Designing a minibinder against a bacterial Dabb family protein

The chemical problem at this site is that oily and charged side chains sit side by side. Our target, a bacterial Dabb family protein, offers a largely helical surface where leucine, valine and phenylalanine are interspersed with acids and bases. A binder has to cover the hydrophobic groups while keeping their charged neighbours solvated or suitably paired.

Here is the target: MIRHIVMWKLKDFPKAEIKALNADRLKVELYALKKEIVQIKALNVGFNINTENEYDVMLEVIFDNFDDLMIYQKHPAHLRVVEFLKTIRDLKAAIDFEI

And here is our starting design, a helical minibinder of 94 residues: EEEEEEEEDESEEERAEKKALAAKALQVFEKALERAEENGIDEEKMDEADDALIDFARLLRQLGFSLSQKREFYAALGPLQEKYIRLYEEFKKQ

Nothing here is measured in a lab: every structure is predicted, and every outcome is judged from the computed interface.

At the start, the binder's second helix lies against target Lys15, Glu17, Ile18 and Leu21, while its third runs from target Glu36 and Val28 across to Phe13 and Pro14. In each round, a script mutates the best design so far, which we call the incumbent, and we compare the variant with it.

1. We begin with Glu1Asp/Ile85Val. The binder's Glu1 sits in a loop with no lasting target contact, while Ile85, in the third helix, rests against target Thr87. Per the calculation, the pair appears to be neutral for binding, so we keep the starting design. Asp1 is just as detached, and the shorter Val85 no longer reaches Thr87, which suggests that this contact contributes little.

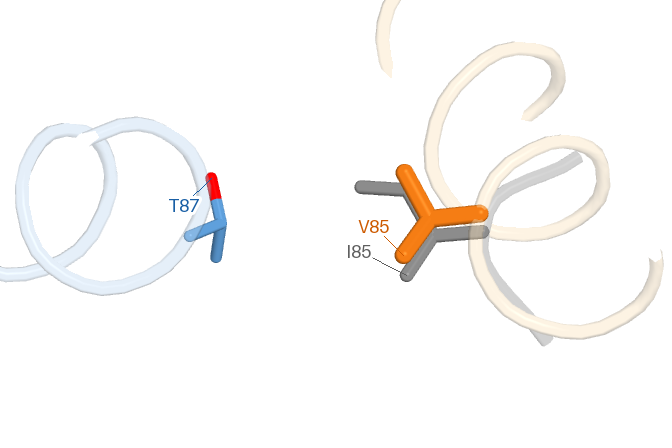
Ile85Val near target Thr87, with the old side chain in gray, the new one in orange and target residues in blue, as in all the close-ups. Each close-up shows one of several predicted models, with close polar atoms joined by dashes; the description keeps to bonds found in a majority of the models.

2. Next is Gln81Arg, in the third helix, where the glutamine hydrogen-bonds to target Asn22 and Arg25. Once it is introduced, the design becomes a much weaker binder in the prediction, and we discard it. Arginine trades those bonds for one to target Thr87, but brings its positive charge close to target Arg25. Repulsion between the two is the likely cost.

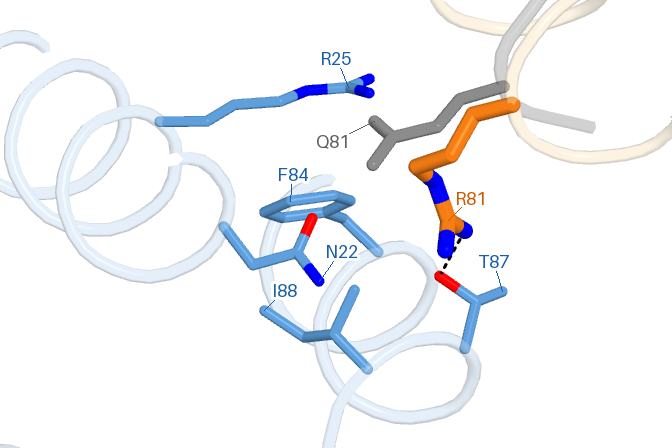
Gln81Arg among target Asn22, Arg25, Phe84, Thr87 and Ile88.

3. Now take Leu67Met, near the beginning of the third helix, where leucine only grazes target Val28. Our model suggests that this mutation enhances recognition of the target, and the variant becomes the incumbent. Methionine lies against target Lys27 and Tyr31, probably because its longer, flexible chain reaches surface that branched leucine cannot. Elsewhere, the binder's Ile85 picks up target Phe13, and its Asp51 loses a salt bridge to target Lys15.

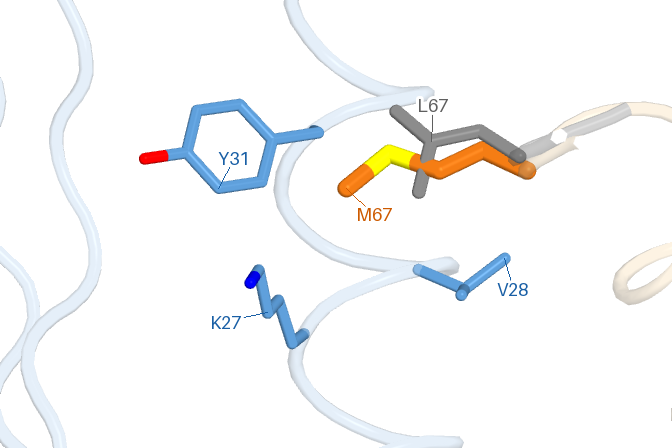
Leu67Met beside target Lys27, Val28 and Tyr31.

4. Tyr74Arg takes us to the middle of the third helix. This tyrosine nestles among target Leu21, Asp24, Arg25 and Val28, and hydrogen-bonds to Asp24. When arginine is introduced, the predicted complex is far weaker, and the incumbent stays. The model cannot place the variant reliably, so we have no new contacts to read. Plausibly, a flexible, charged chain is a poor substitute for a flat ring over Leu21 and Val28.

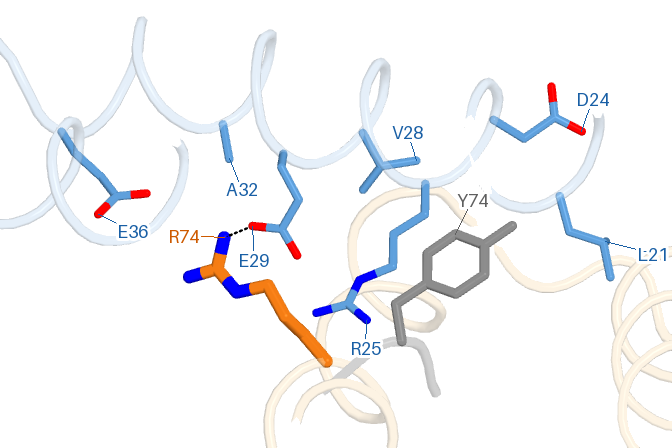
Tyr74Arg with target Leu21, Asp24, Arg25, Val28 and their neighbours.

5. Further along that helix we try Tyr84Ile, replacing a ring that leans on target Phe13 and Ile18. This variant is predicted to bind less tightly than the incumbent, so we set it aside. Isoleucine keeps no consistent target contact, and the neighbouring binder Ile85 also lets go of Phe13, although the binder's Asp51 regains its salt bridge. Being hydrophobic seems insufficient here without the reach of the ring.

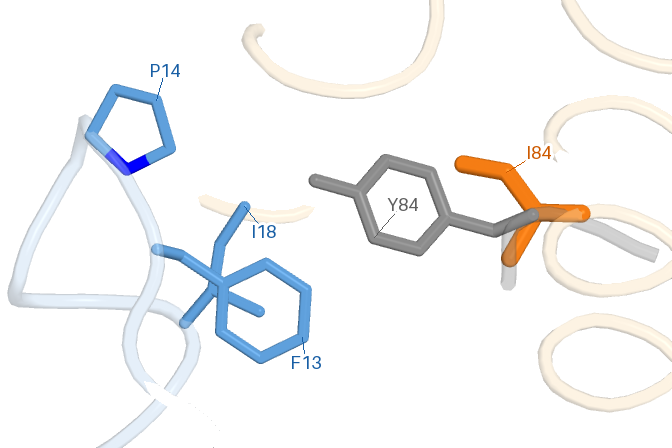
Tyr84Ile near target Phe13, Pro14 and Ile18.

6. Leu77Val changes a third-helix residue that just brushes target Leu21. The computed verdict is detrimental, and we keep leucine. Valine now touches target Arg25, while the binder's Lys70 slips off target Val28. These contacts do not clearly explain the result. Valine branches close to the backbone and suits helices less well than leucine, so it may disturb how this helix sits.

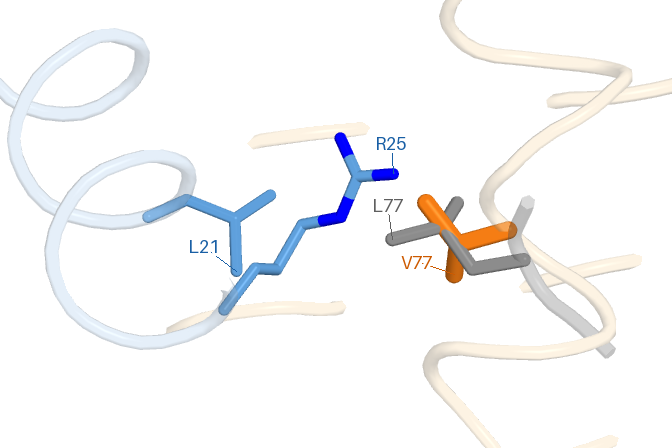
Leu77Val beside target Leu21 and Arg25.

7. Ala57Val/Tyr74Lys changes both contacting helices. Ala57, in the second, rests on target Leu21, which Tyr74 also covers along with target Asp24, Arg25 and Val28. Per the calculation, the pair appears to compromise binding severely, and neither mutation is kept. No dependable bound arrangement emerges. Losing the ring could be enough, as the arginine variant suggests, but we cannot separate that from possible crowding by valine.

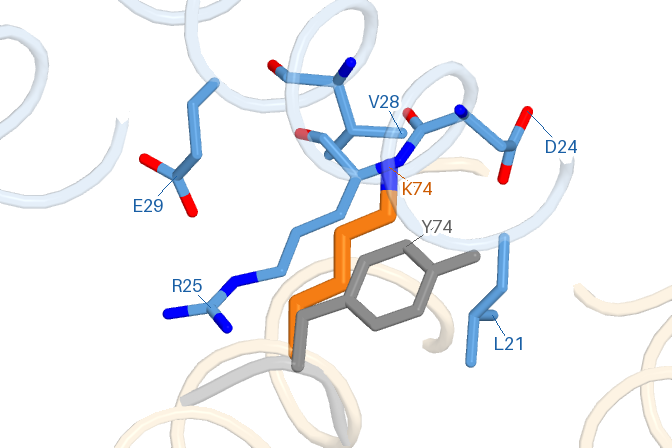
Tyr74Lys, with the variant superimposed on the earlier design's pose, near target Leu21, Asp24, Arg25, Val28 and Glu29.

8. Tyr74Phe removes only the hydroxyl, the group that bonds to target Asp24. Once it is introduced, the design is expected to be a weaker binder, though the drop is smaller than with arginine, and tyrosine stays. Phenylalanine still covers target Leu21, Asp24, Arg25 and Val28, but the hydrogen bond is gone, and the binder's Ile85 leaves target Phe13. We can infer that the ring does much of the work and the hydroxyl adds to it.

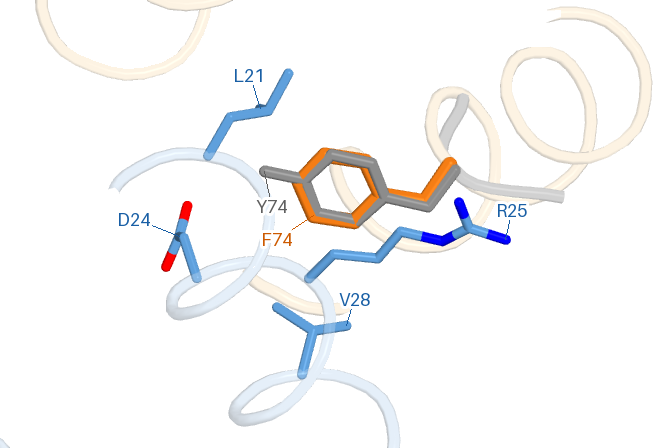
Tyr74Phe among target Leu21, Asp24, Arg25 and Val28.

9. Glu30Asp lies in the binder's first helix, where the glutamate has no persistent contact with the target. Our model suggests that it does not appreciably affect recognition, and the incumbent stands. Aspartate makes no contact either. Keeping the same charge at a position away from the interface presumably changes little that the target can sense.

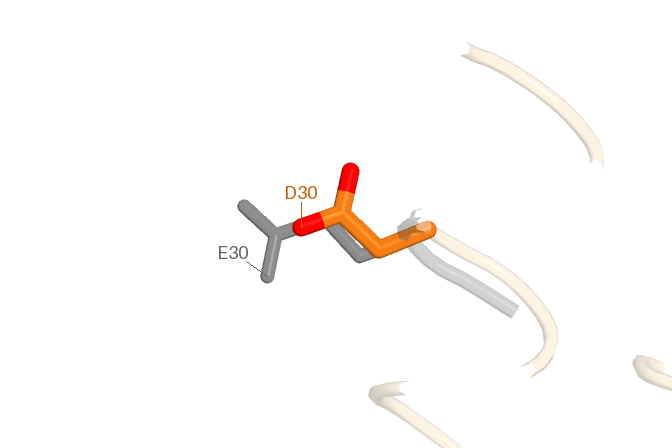
Glu30Asp, with no target residue close enough to be drawn.

10. With Tyr74Leu, an aliphatic side chain replaces the ring that spans target Leu21, Asp24, Arg25 and Val28. When it is introduced, the modelled complex is much weaker, so we drop it. The prediction settles on no trustworthy placement. Leucine and phenylalanine are both hydrophobic and both lack the hydroxyl, so leucine's larger loss points to the size and flatness of the ring.

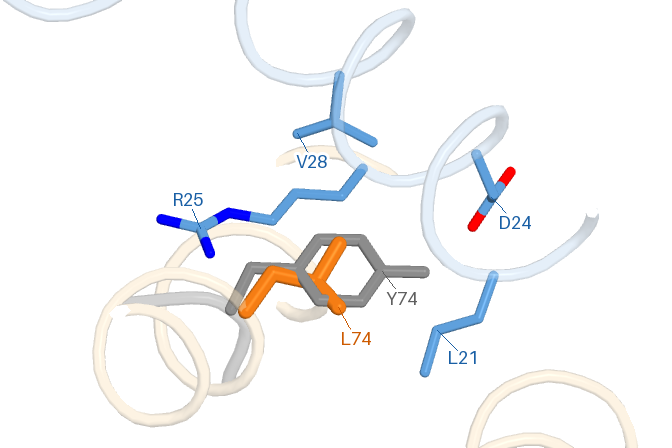
Tyr74Leu with target Leu21, Asp24, Arg25 and Val28.

11. Tyr74Asn/Tyr84Val replaces both the tyrosine over target Leu21 and Val28 and the one against target Phe13 and Ile18. This variant is computed to bind far less tightly than the incumbent, and we keep neither mutation. Asn74 touches target Arg25 and hydrogen-bonds to it and to target Glu29, but abandons Leu21, Asp24 and Val28. Val84 has no regular partner. The new polar bonds seem unable to repay the lost packing, though we cannot divide the blame between the mutations.

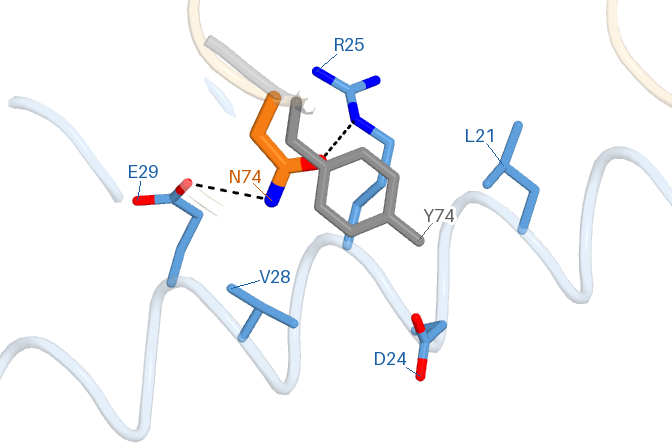
Tyr74Asn near target Leu21, Asp24, Arg25, Val28 and Glu29.

12. Tyr74Asp puts a negative charge where the ring meets target Leu21, Asp24, Arg25 and Val28. The computed verdict is strongly detrimental, and the incumbent remains. Aspartate forms a salt bridge with target Arg25, but also sits near the like charge of target Glu29. It leaves Leu21 and Val28, and the binder's Lys70 loses Val28 too. The ion pair is probably poor compensation for that lost packing and the nearby repulsion.

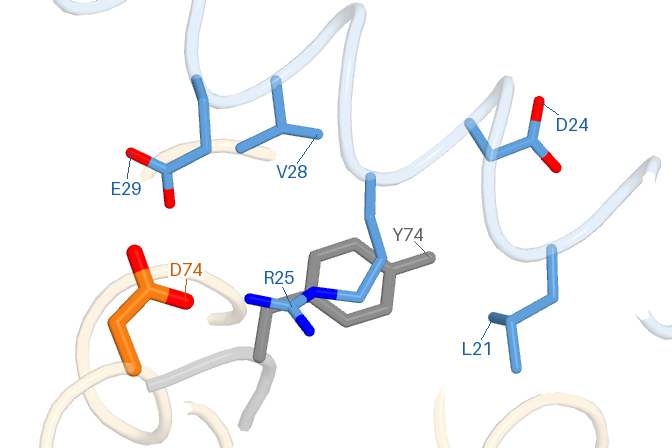
Tyr74Asp with target Leu21, Asp24, Arg25, Val28 and Glu29.

13. Ile85Asn places a polar residue where the incumbent's isoleucine touches target Phe13. Per the calculation, it appears to be neutral for binding, so we retain isoleucine. Asparagine merely skims target Thr87, and the binder's Tyr84 loses target Ile18 while its Asp51 pairs again with target Lys15. Together with the earlier valine variant, this suggests a tolerant position at the rim of the interface.

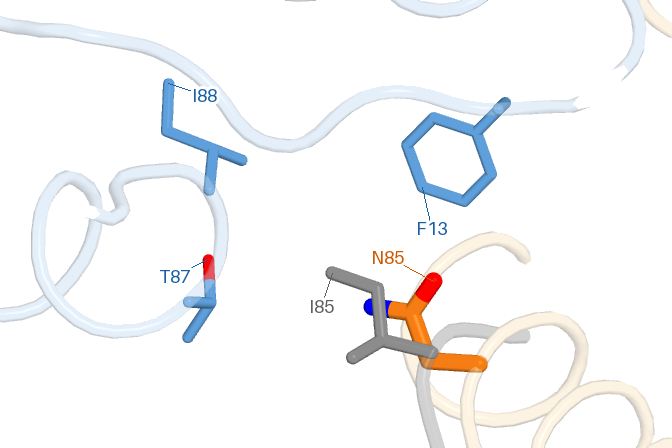
Ile85Asn near target Phe13, Thr87 and Ile88.

14. Tyr74Ile swaps the ring, and its hydrogen bond to target Asp24, for a branched hydrocarbon. Once it is introduced, the design becomes a far weaker binder in the model, and we discard it. As with leucine, the docking is too uncertain to give us contacts. A compact aliphatic group presumably cannot stretch across the surface from target Leu21 to Val28.

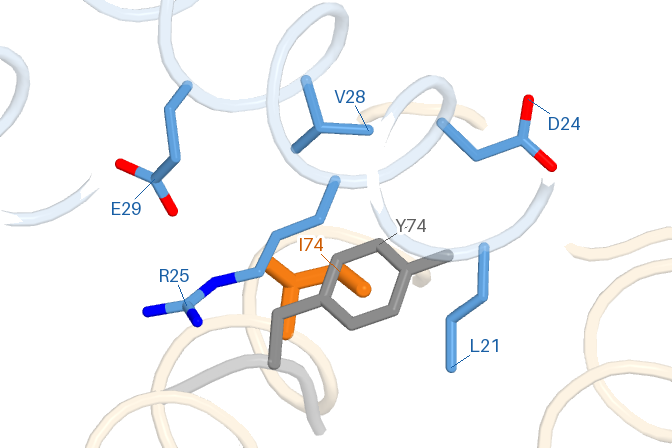
Tyr74Ile with target Leu21, Asp24, Arg25, Val28 and Glu29.

15. Now consider Arg58Tyr/Tyr88Gln. Arg58, in the second helix, forms a salt bridge with target Glu17, and Tyr88, late in the third, lies on target Phe13 and Pro14. Our model suggests that the pair leaves recognition about the same, so the incumbent is unchanged. Tyr58 finds no stable partner, while Gln88 keeps only Pro14. The lost contacts look dispensable, although opposing effects could be hidden within the pair.

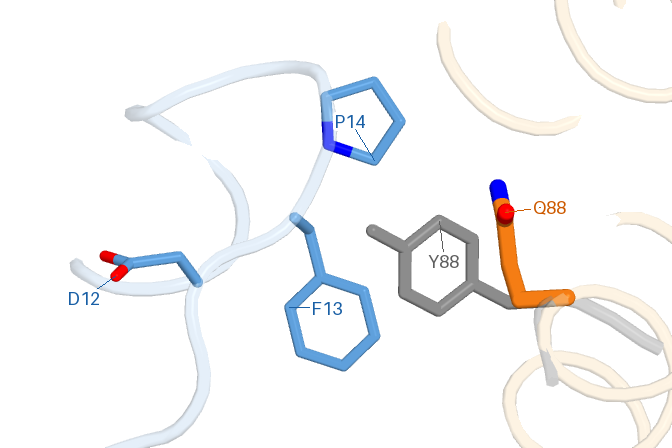
Tyr88Gln beside target Asp12, Phe13 and Pro14.

16. Tyr74Thr offers a hydroxyl on a much shorter side chain than the one covering target Leu21, Asp24, Arg25 and Val28. When it is introduced, the predicted complex is much weaker, and we keep tyrosine. Threonine touches and hydrogen-bonds to target Glu29 instead, giving up the original partners. The binder's Ile54 and Leu77 gain contacts, while its Lys70 loses target Val28. A hydroxyl apparently helps little without the ring to position it and supply packing.

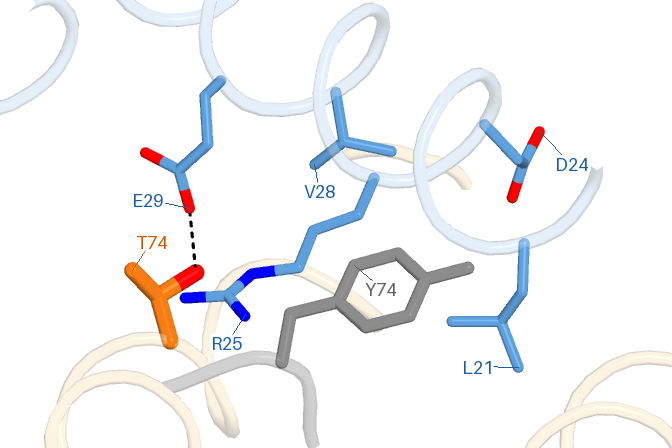
Tyr74Thr near target Leu21, Asp24, Arg25, Val28 and Glu29.

17. Gln81His returns us to the glutamine that hydrogen-bonds to target Asn22 and Arg25. This variant is predicted to bind more tightly than the incumbent, and takes its place. Histidine gives up those bonds, packs against target Phe84 and hydrogen-bonds to target Thr87. Arginine also reached Thr87, so the likely advantage is a mostly uncharged ring that meets Phe84 without repelling Arg25. Elsewhere, the binder's Asp51 regains target Lys15, and its Tyr84 loses target Ile18.

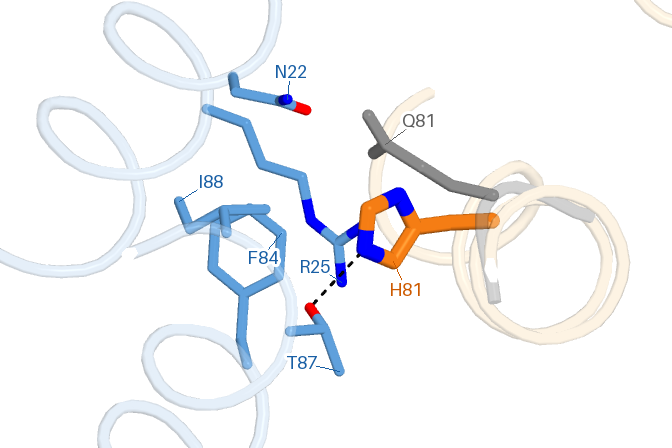
Gln81His among target Asn22, Arg25, Phe84, Thr87 and Ile88.

18. In Ile54Val/Arg71Tyr, the second-helix isoleucine rests on target Lys15 and Glu17. The third-helix arginine lies over target Val28 and Ala32, with salt bridges to target Glu29 and Glu36. The computed verdict is beneficial, and we carry both mutations forward. Val54 keeps the same partners, and Tyr71 retains Val28 and Ala32 without the salt bridges. The binder's Phe56 now meets target Leu21, and its Met67 shifts from target Lys27 to Val28. Closer hydrophobic packing may outweigh the lost ion pairs, but neither mutation can be credited alone.

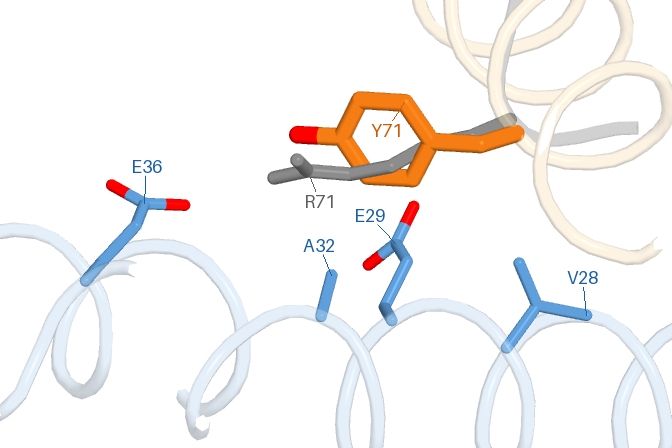
Arg71Tyr with target Val28, Glu29, Ala32 and Glu36.

19. Phe56Tyr adds a hydroxyl to the second-helix ring that now touches target Leu21. Per the calculation, it appears to compromise binding, so phenylalanine stays. Tyrosine holds no lasting contact with the target. Its hydroxyl may be hard to accommodate in these hydrophobic surroundings, pushing the ring away from Leu21.

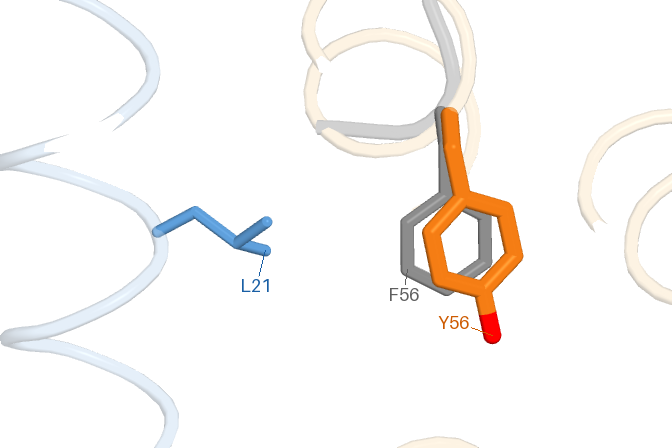
Phe56Tyr beside target Leu21.

The best design overall comes from round 18 and carries Ile54Val/Leu67Met/Arg71Tyr/Gln81His. Its predicted binding is far better than that of the start, and the model is confident in its interface, though whether it really binds remains unknown.

Here is its sequence: EEEEEEEEDESEEERAEKKALAAKALQVFEKALERAEENGIDEEKMDEADDALVDFARLLRQLGFSMSQKYEFYAALGPLHEKYIRLYEEFKKQ

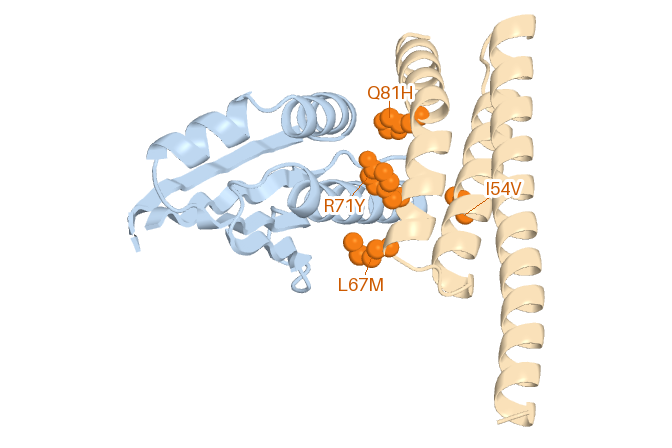
The whole final complex, with the target in pale blue, the binder in pale orange and the side chains that differ from the start as orange spheres.

So what does this target want? Above all, the predictions favor tyrosine at binder position 74, with its ring across target Leu21, Arg25 and Val28 and its hydroxyl on target Asp24. Phenylalanine is a step down, and every non-aromatic replacement tried comes with a large predicted loss.

Around that anchor, they favor methionine at binder position 67 to reach target Tyr31, histidine at 81 for target Phe84 and Thr87, and tyrosine at 84 against target Phe13. Phenylalanine suits binder position 56, beside target Leu21, and leucine is preferred to valine at 77. Val54 and Tyr71 are favored as a pair.

The binder's Lys70 keeps a salt bridge to target Asp24, but its value is untested. Other salt bridges look negotiable: the one from binder Asp51 comes and goes regardless of outcome, and those from Arg58 and Arg71 disappear in paired mutations without a net predicted cost. Binder positions 1, 30, 85 and 88 also appear tolerant of the changes tried.

The predictions argue against a positive charge at binder position 81 beside target Arg25, a hydroxyl on the ring at 56, and smaller aliphatic side chains at 74 or 84. They favor covering the target's hydrophobic patches with well-fitted side chains, and adding hydrogen bonds where that packing is preserved.